# Editing a minibinder against a DUF3224 protein

We began with an 88-residue minibinder modelled against a DUF3224 domain-containing protein from Streptomyces venezuelae. Every structure and outcome here was computed rather than measured, so the effects on binding may be mistaken.

The target: MELAPDFAAPAPVVRPQDPLPPDGVGDDYAGAIEAAGASCEYTIAYTNETTGAFVGYEFVDGTLDGRRGSFVLEQRGSFGADGVIECSCSVLSGSATGELAGLTGTGTFTAREGQPATPYSLAYALPD

The starting binder: MKRKKKRYLIRTRVSLTDLEAEDEEPKEVEVSFEVYAENAADAYQVFRGVMAYFIRNAPKELKEYEGVKGNLHALSISSSIEEIEEEE

In silico complex, binder last:
């Protein structure tokens, strides 16, 4: 199954620059998610070619501040013609495993057109 | 400190359904590309940027929908990133 040829592949592989640090947010999570693997599924409703809203789930398997485990982020967001995507997320209750069992948290990310990396913030808590 | 770059593979499947079309045949594409990053945290940031790109641009990139404007479209994006074996 294929689409029009002009959707074959994005531009050349982009090497990430240093991600923007999330300033003034929560704990020591800045750059703290290290995903050995991640996957996501989004359902998106477009009201025109540049505007819409989405919901989705993202599964992360890796480490958070050195603790190994996996967790699911429940996400929802919107975007408009200014090229800004705003998304809020939360740790899906009961989804965390391993050293992250009991993880809770909420966060945001904002993506702007032309930025190669998307900064994020996640304020989280672990049972002890 | 000199560290080998690691390779990551991003696989993305996009499925678009025009909810006002007479036929509800989804259009589907699968795209794969490699990212080089020093560590998994950097790779994750790039992964999120790739998702933002698809969220922002998929209808335009799937343009067989000329003449379909202002309509609600159901777009599903399924994407993953994983580290692949180093070379060298």
């Amino acid at each position: 199954m294929e689409l029009a040829p002009d959707f074959a592949a994005p531009a050349p592989v982009v090497r990430p620059q240093d991600p923007l640090p999330p300033d003034g947010v929560g704990d020591d999570y800045a750059g703290a998610i290290e995903a050995a693997g991640a996957s996501c599924e989004y359902t998106i409703a477009y009201t025109n070619e540049t505007t819409g809203a989405f919901v989705g789930y993202e599964f992360v398997d890796g480490t958070l501040d050195g603790r190994r485990g996996s967790f699911v982020l429940e996400q929802r967001g919107s975007f408009g013609a200014d090229g800004v995507i705003e998304c809020s997320c939360s740790v899906l209750s009961g989804s965390a495993t391993g050293e992250l069992a009991g993880l809770t948290g909420t966060g945001t990310f904002t993506a702007r057109e032309g930025q190669p990396a998307t900064p994020y913030s996640l304020a989280y808590a672990l049972p002890d | 400190m000199k560290r080998k770059k690691k390779r990551y593979l991003i696989r993305t499947r996009v499925s678009l359904t025009d909810l006002e079309a007479e036929d509800e045949e989804p259009k589907e594409v699968e795209v794969s590309f490699e990212v080089y990053a020093e560590n998994a945290a950097d790779a994750y940031q790039v992964f999120r940027g790739v998702m933002a790109y698809f969220i922002r641009n998929a209808p335009k990139e799937l343009k067989e929908y000329e003449g379909v404007k202002g309509n609600l479209h159901a777009l599903s994006i399924s994407s993953s990133i994983e580290e692949i074996e180093e070379e060298e």

The binder's third strand ran alongside a target strand, making backbone hydrogen bonds with the target's Ala38, Cys40, Tyr42 and Ile44. Its helix lay across the neighbouring sheet, meeting hydrophobic side chains and the target's Glu58. The target's N-terminal stretch also touched the binder, through Leu3 and Phe7. All edits were made to the binder, and the starting design served as the current lead.

## 1. Position 47

The first edit was phenylalanine 47 to tryptophan, in the helix, where the old ring rested on the target's Ala38 and Cys40. Set against the current lead, the mutant was predicted to bind better. Tryptophan kept those contacts and reached the target's Ser39 and Glu58, so a longer ring with a polar group probably suited this partly polar patch. We carried it forward.

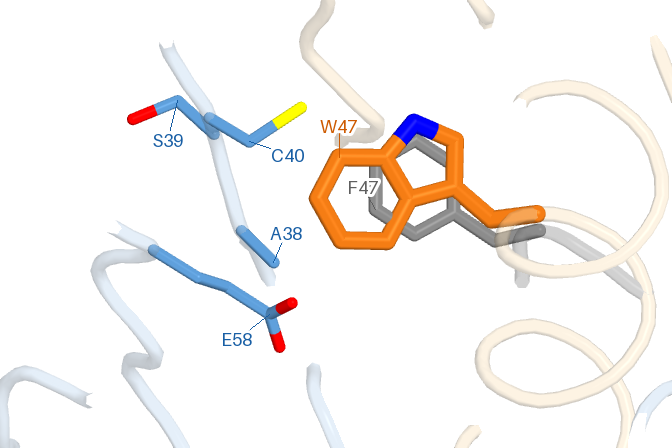
Phenylalanine 47 to tryptophan beside Ala38, Ser39, Cys40 and Glu58, with the old side chain gray, the new one orange and the target's residues blue. Each close-up shows one of several predicted models, with close polar atoms joined by dashes; the text counts only contacts that most of the models share.

## 2. Positions 65 and 71

Next came two loop edits, tyrosine 65 to lysine and asparagine 71 to tryptophan. Tyr65 had no lasting target contact, and Asn71 only grazed the target's Tyr46. Together they left predicted affinity about where it was. Lys65 brushed the target's Met1, and Trp71 lay against its Thr47, Asn48 and Glu49, perhaps too polar a surface to reward the ring. Neither edit was kept.

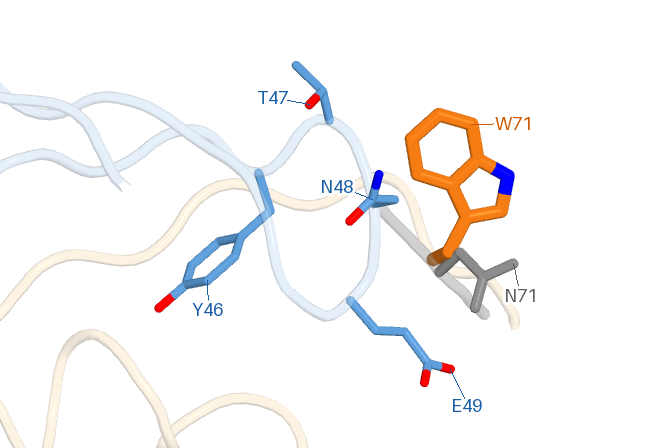
Asparagine 71 to tryptophan, with the target's Tyr46, Thr47, Asn48 and Glu49.

## 3. Position 73

We then changed histidine 73 to tryptophan, in the third strand, where the backbone hydrogen-bonded to the target's Tyr46. This likely left complex formation unaffected. The bond survived and the ring settled against Tyr46, apparently adding little. The current lead stayed.

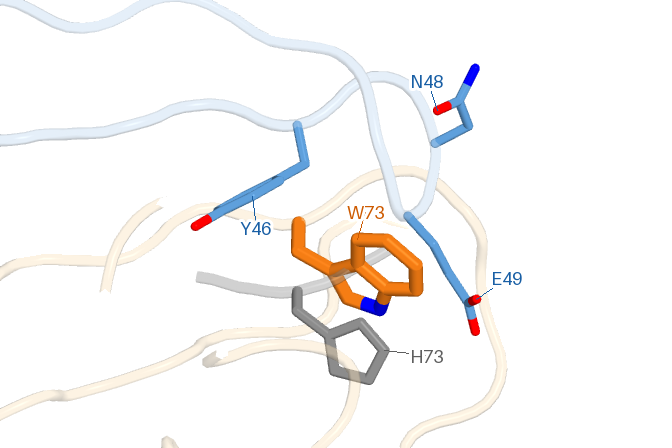
Histidine 73 to tryptophan, with the target's Tyr46, Asn48 and Glu49.

## 4. Positions 33 and 58

This mutant combined phenylalanine 33 to valine, in the second strand, with alanine 58 to leucine, in the helix. Neither old residue touched the target consistently. The computed verdict was essentially unchanged binding. Val33 stayed clear and Leu58 only skimmed the target's Tyr46, so the interface probably changed little. Both edits were dropped.

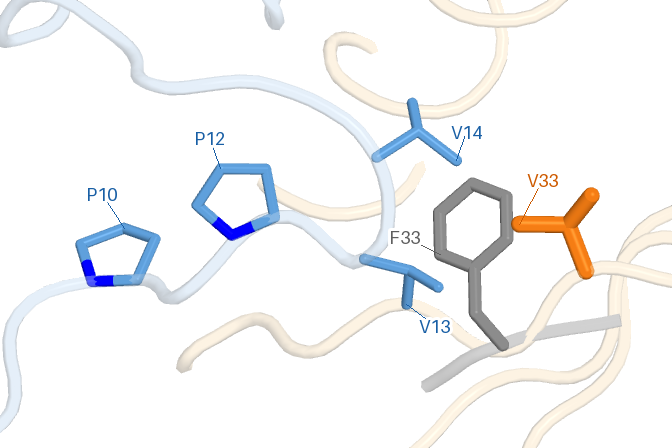
Phenylalanine 33 to valine, with the target's Pro10, Pro12, Val13 and Val14.

## 5. Position 77

Back in the third strand, we changed isoleucine 77 to leucine. Isoleucine made a backbone hydrogen bond with the target's Tyr42 and leaned on its Ile44. In the modelled comparison, the mutant's binding was superior. Leucine preserved both contacts and also packed against Tyr42, although the binder's Arg56 lost a hydrogen bond elsewhere. Branching farther from the backbone may have fitted this hydrophobic spot better. This became the current lead.

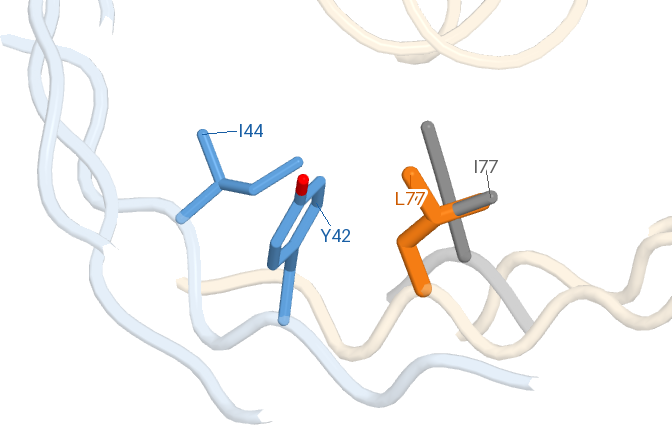
Isoleucine 77 to leucine, with the target's Tyr42 and Ile44.

## 6. Positions 33 and 81

Here we paired phenylalanine 33 to valine with isoleucine 81 to leucine. Phe33 now grazed the target's Ala9, while Ile81, in the third strand, both packed against and hydrogen-bonded to the target's Ala38. The pair lowered predicted affinity. Val33 made no steady contact, and Leu81 kept the backbone bond but lost the packing. Since Val33 had been tolerated in another pairing, Leu81 was the likelier cause, though it was never tested alone. We kept neither.

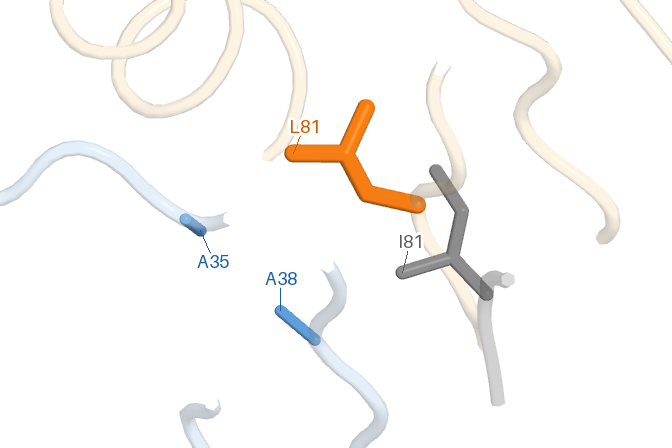
Isoleucine 81 to leucine, with the target's Ala35 and Ala38.

## 7. Positions 40 and 73

The next edits were alanine 40 to glycine and histidine 73 to tryptophan. Ala40, at the start of the helix, sat against the target's Glu34, and His73 had its backbone bond to the target's Tyr46. The combination likely favored complex formation.

Gly40 formed a backbone hydrogen bond with the target's Ala35, and Trp73 spread over its Tyr46, Asn48 and Glu49. The binder's Tyr44 also gained the target's Ala35 and Phe109, and its Gln45 bonded to the backbone of the target's Thr118. Removing a methyl group may have let the helix settle closer. Trp73 alone had made little difference in an earlier design, which pointed toward glycine without proving it. Both went forward.

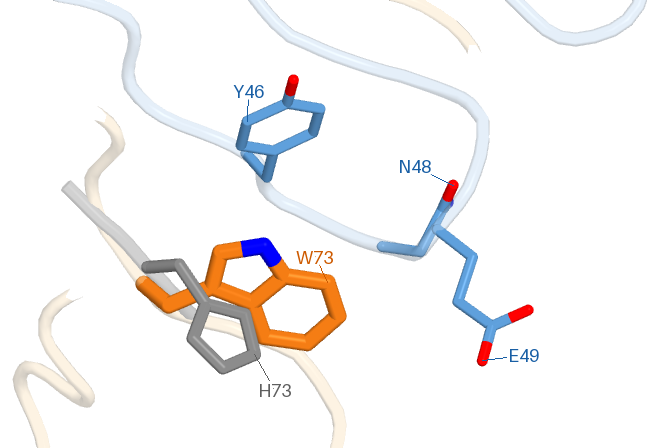
Histidine 73 to tryptophan, shown against the target's Tyr46, Asn48 and Glu49.

## 8. Positions 8 and 56

We next tried tyrosine 8 to glutamine with arginine 56 to alanine. Tyr8, in the first strand, just reached the target's Ala35. Arg56, in the helix, hydrogen-bonded to the backbone of the target's Gly83 and Ala111 and lay against its Ile85 and Glu113. The predicted verdict was reduced binding. Gln8 lost touch with the target, and Ala56 merely brushed its Glu49 and Ile85. Removing so much side chain at 56 was a plausible cause, but Gln8 could have contributed. The mutant was discarded.

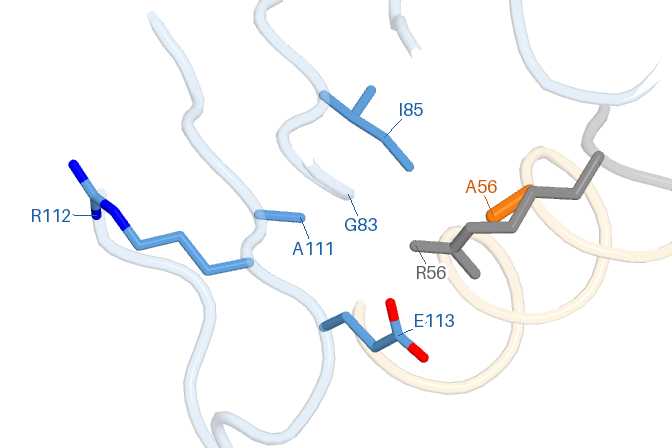
Arginine 56 to alanine, with the target's Gly83, Ile85, Ala111, Arg112 and Glu113.

## 9. Position 51

Then came methionine 51 to valine, at a helix position resting on the target's Cys40. The mutant's modelled binding was indistinguishable from that of the current lead. Valine touched both Cys40 and Tyr42 on the target, suggesting that methionine's length was unnecessary. We retained methionine.

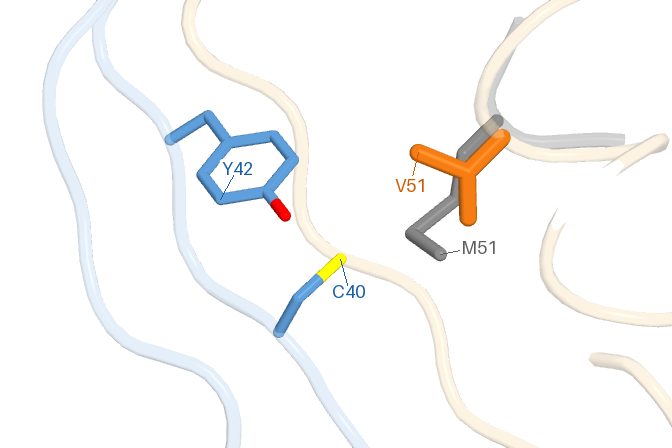
Methionine 51 to valine, with the target's Cys40 and Tyr42.

## 10. Positions 73 and 74

Two strand neighbours changed together, tryptophan 73 to tyrosine and alanine 74 to isoleucine. Trp73 covered the target's Tyr46, Asn48 and Glu49, while Ala74 scarcely met its Ile44 and Ala45. These edits raised predicted affinity. Tyr73 kept the backbone bond and still packed on Tyr46 and Glu49, Ile74 pressed against Ala45, and the binder's Asn71 gained a backbone bond to the target's Asn48. Both new residues suit strands and may have helped extend the pairing, though we could not divide the credit. This mutant became the current lead.

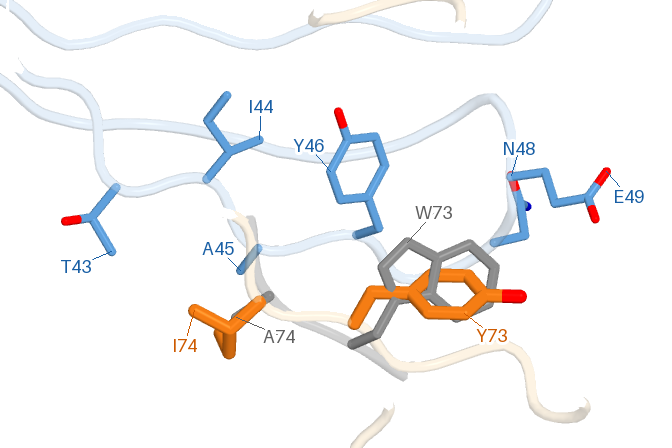
Tryptophan 73 to tyrosine and alanine 74 to isoleucine, along the target's strand from Thr43 to Asn48, with Glu49.

## 11. Positions 56 and 83

This mutant carried arginine 56 to leucine and glutamate 83 to tryptophan. Arg56 still had its hydrogen bonds and packing near the target's Ile85, and Glu83, in the third strand, made a backbone bond to the target's Ala36. The pair likely had little effect on complex formation. Trp83 kept that bond, while Leu56 nestled against the target's Phe79, Gly83, Ile85 and Glu113. Hydrophobic packing may have replaced arginine's hydrogen bonds in a way alanine could not. Neither edit was adopted.

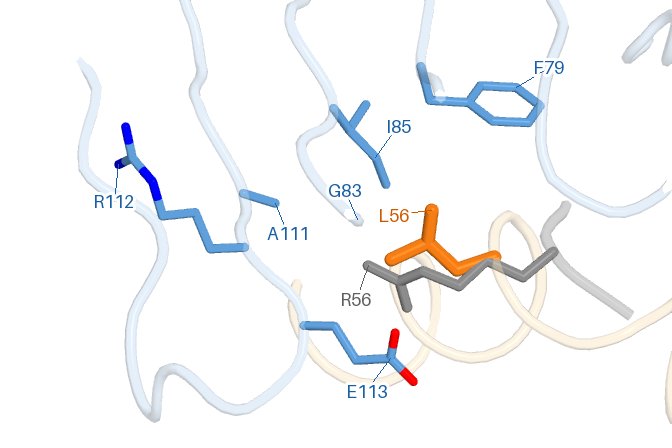
Arginine 56 to leucine, with the target's Phe79, Gly83, Ile85, Ala111, Arg112 and Glu113.

## 12. Positions 44 and 48

In the helix, we changed tyrosine 44 to arginine and arginine 48 to methionine. Tyr44 hydrogen-bonded to the target's Glu58 amid its Ile33, Ala35, Phe109 and Tyr120. Arg48 formed a salt bridge with that glutamate, bonded to the target's Tyr42 and touched its Phe109 and Thr118. The computed verdict was comparable binding. Arg44 took over the salt bridge and still touched Ile33, while Met48 kept Phe109 and Thr118. Preserving a partner for Glu58 may have cushioned the lost contacts. The current lead stood.

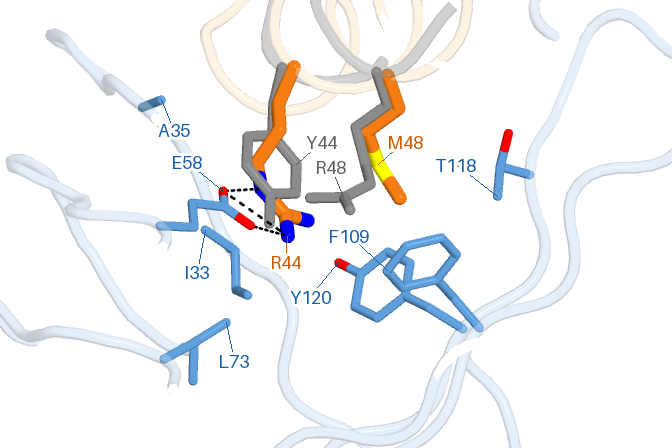
Tyrosine 44 to arginine and arginine 48 to methionine, with target residues including Ile33, Glu58, Phe109, Thr118 and Tyr120.

## 13. Position 80

We changed serine 80 to asparagine, in the third strand opposite the target's Ser39, which it touched. Compared with the current lead, the mutant was predicted to bind about equally. Asparagine kept the contact, so either small polar residue seemed adequate. Serine stayed.

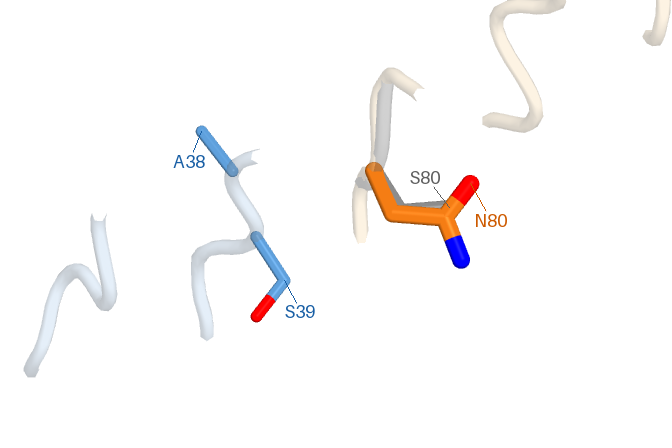
Serine 80 to asparagine, with the target's Ala38 and Ser39.

## 14. Positions 35 and 51

Next were valine 35 to tyrosine and methionine 51 to glutamate. Val35, in the second strand, grazed the target's Phe7, and Met51 rested on its Cys40. Expected affinity hardly moved. Tyr35 found no steady partner. Glu51 kept Cys40 and hydrogen-bonded to the target's Tyr42, but sat near its negatively charged Glu58, so bonding and repulsion may have cancelled. We left both edits behind.

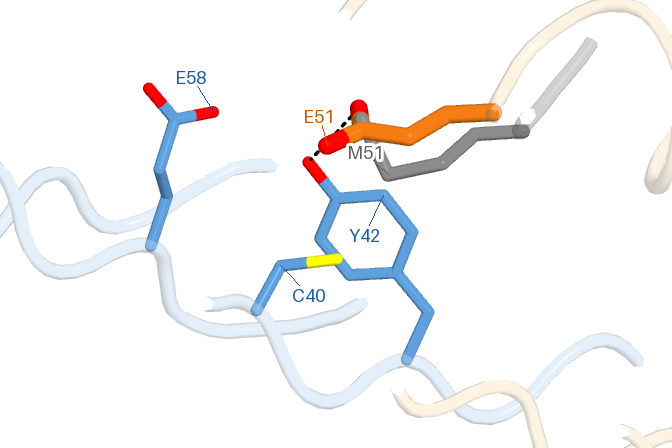
Methionine 51 to glutamate, with the target's Cys40, Tyr42 and Glu58.

## 15. Position 62

Late in the helix, we tried leucine 62 to tryptophan, where leucine touched the target's Met1. The edit likely made little difference to complex formation. Tryptophan held no steady contact, suggesting that this touch on the target's terminus mattered little. Leucine remained.

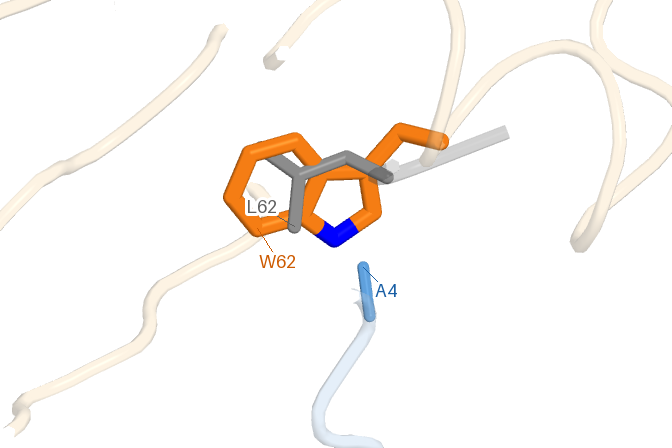
Leucine 62 to tryptophan near the target's Ala4, with the old binder overlaid on the new pose.

## 16. Position 39

We changed asparagine 39 to glutamate, in the loop just before the helix, where asparagine had no regular target contact. The predicted verdict was weaker binding. Glutamate made no contact either, but the binder's Gly40 and Tyr44 both lost hold of the target's Ala35, and its Gln45 rearranged. Asparagine often caps helices, so replacing it may have disturbed this end indirectly. The edit was rejected.

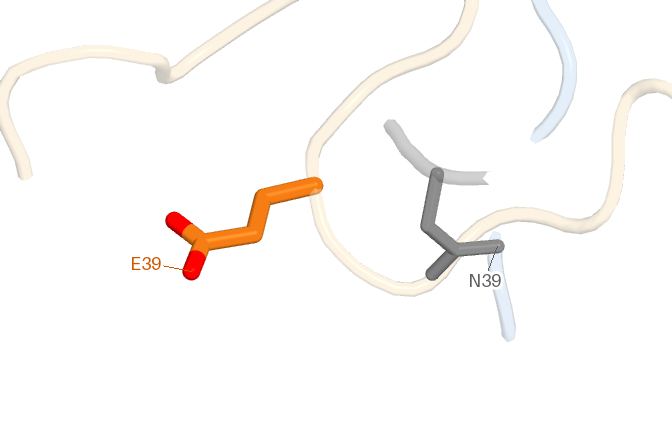
Asparagine 39 to glutamate, with the old binder overlaid on the new pose and no target residue near enough to draw.

## 17. Position 38

In the same loop came glutamate 38 to alanine, at another position without steady target contact. Modelled against the current lead, the mutant bound much the same. Alanine also stayed clear of the target, and the charge here appeared dispensable. The current lead was unchanged.

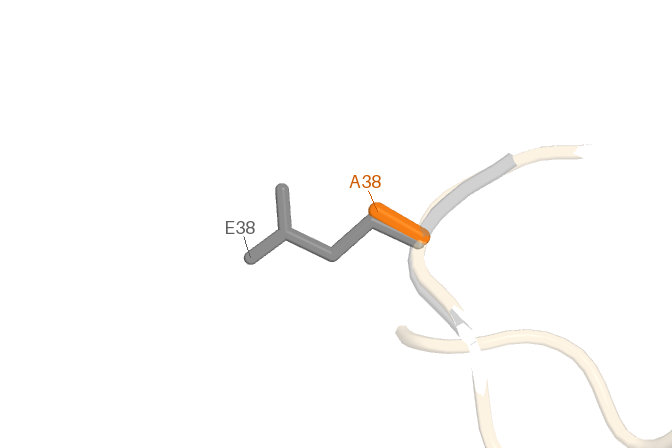
Glutamate 38 to alanine, with the old binder overlaid on the new pose and no target residue within drawing range.

## 18. Position 47

We changed tryptophan 47 to tyrosine, where the ring covered the target's Ala38, Ser39, Cys40 and Glu58. This kept predicted affinity about level. Tyrosine gave up packing on Cys40 but hydrogen-bonded to Glu58 and to the backbone of Ser39 and Cys40. Like tryptophan, it reached farther than phenylalanine, which may explain the tie. Tryptophan stayed.

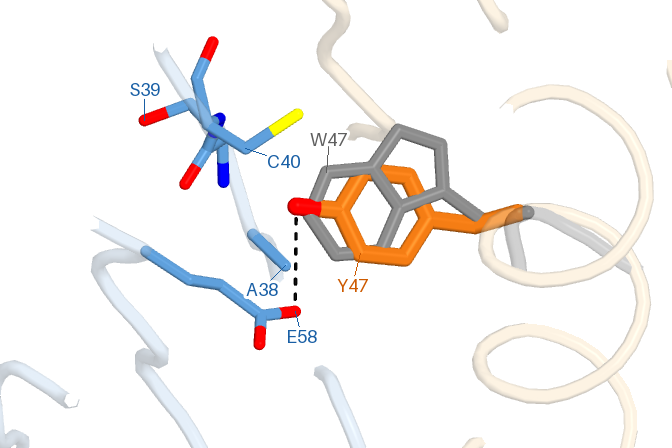
Tryptophan 47 to tyrosine, with the target's Ala38, Ser39, Cys40 and Glu58.

## What the target asked of a binder

The best design was the tenth mutant, carrying Gly40, Trp47, Tyr73, Ile74 and Leu77. It was predicted to bind far better than the start, with a confidently modelled interface.

Its sequence: MKRKKKRYLIRTRVSLTDLEAEDEEPKEVEVSFEVYAENGADAYQVWRGVMAYFIRNAPKELKEYEGVKGNLYILSLSSSIEEIEEEE

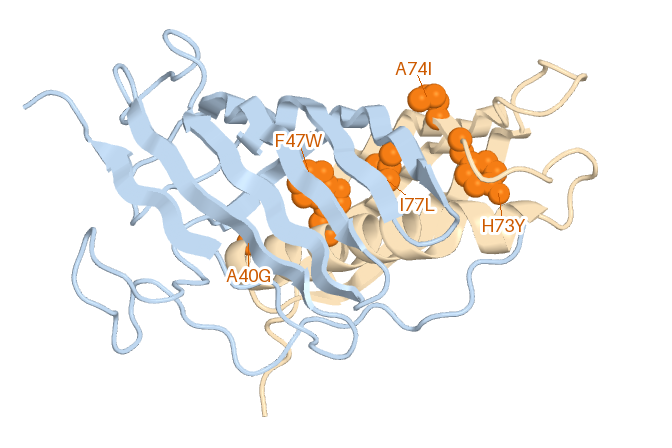
The whole final complex, with the target pale blue, the binder pale orange and the side chains that differ from the start as orange spheres.

The predictions favored extended backbone pairing between binder residues 71 to 83 and the target's strand from Ala36 to Asn48. Along it, they preferred tyrosine 73 together with isoleucine 74, leucine at 77 and, tentatively, isoleucine at 81.

In the helix, they favored a long aromatic residue with a polar group at 47 and, probably, glycine at 40. Positions 44 and 48 supplied a positive partner for the target's Glu58, and either could apparently hold it. The binder's Ile55, never varied, sat among the target's Tyr42, Ile44, Phe79 and Ile85, while 56 seemed to need a substantial side chain, whether arginine or leucine. Positions 51 and 80 tolerated the alternatives tried.

Tryptophan at 62, 71 or 83 brought no predicted gain in the mutants tested. The changes to avoid were glutamate at 39 and, less certainly because each had a companion edit, alanine at 56 and leucine at 81.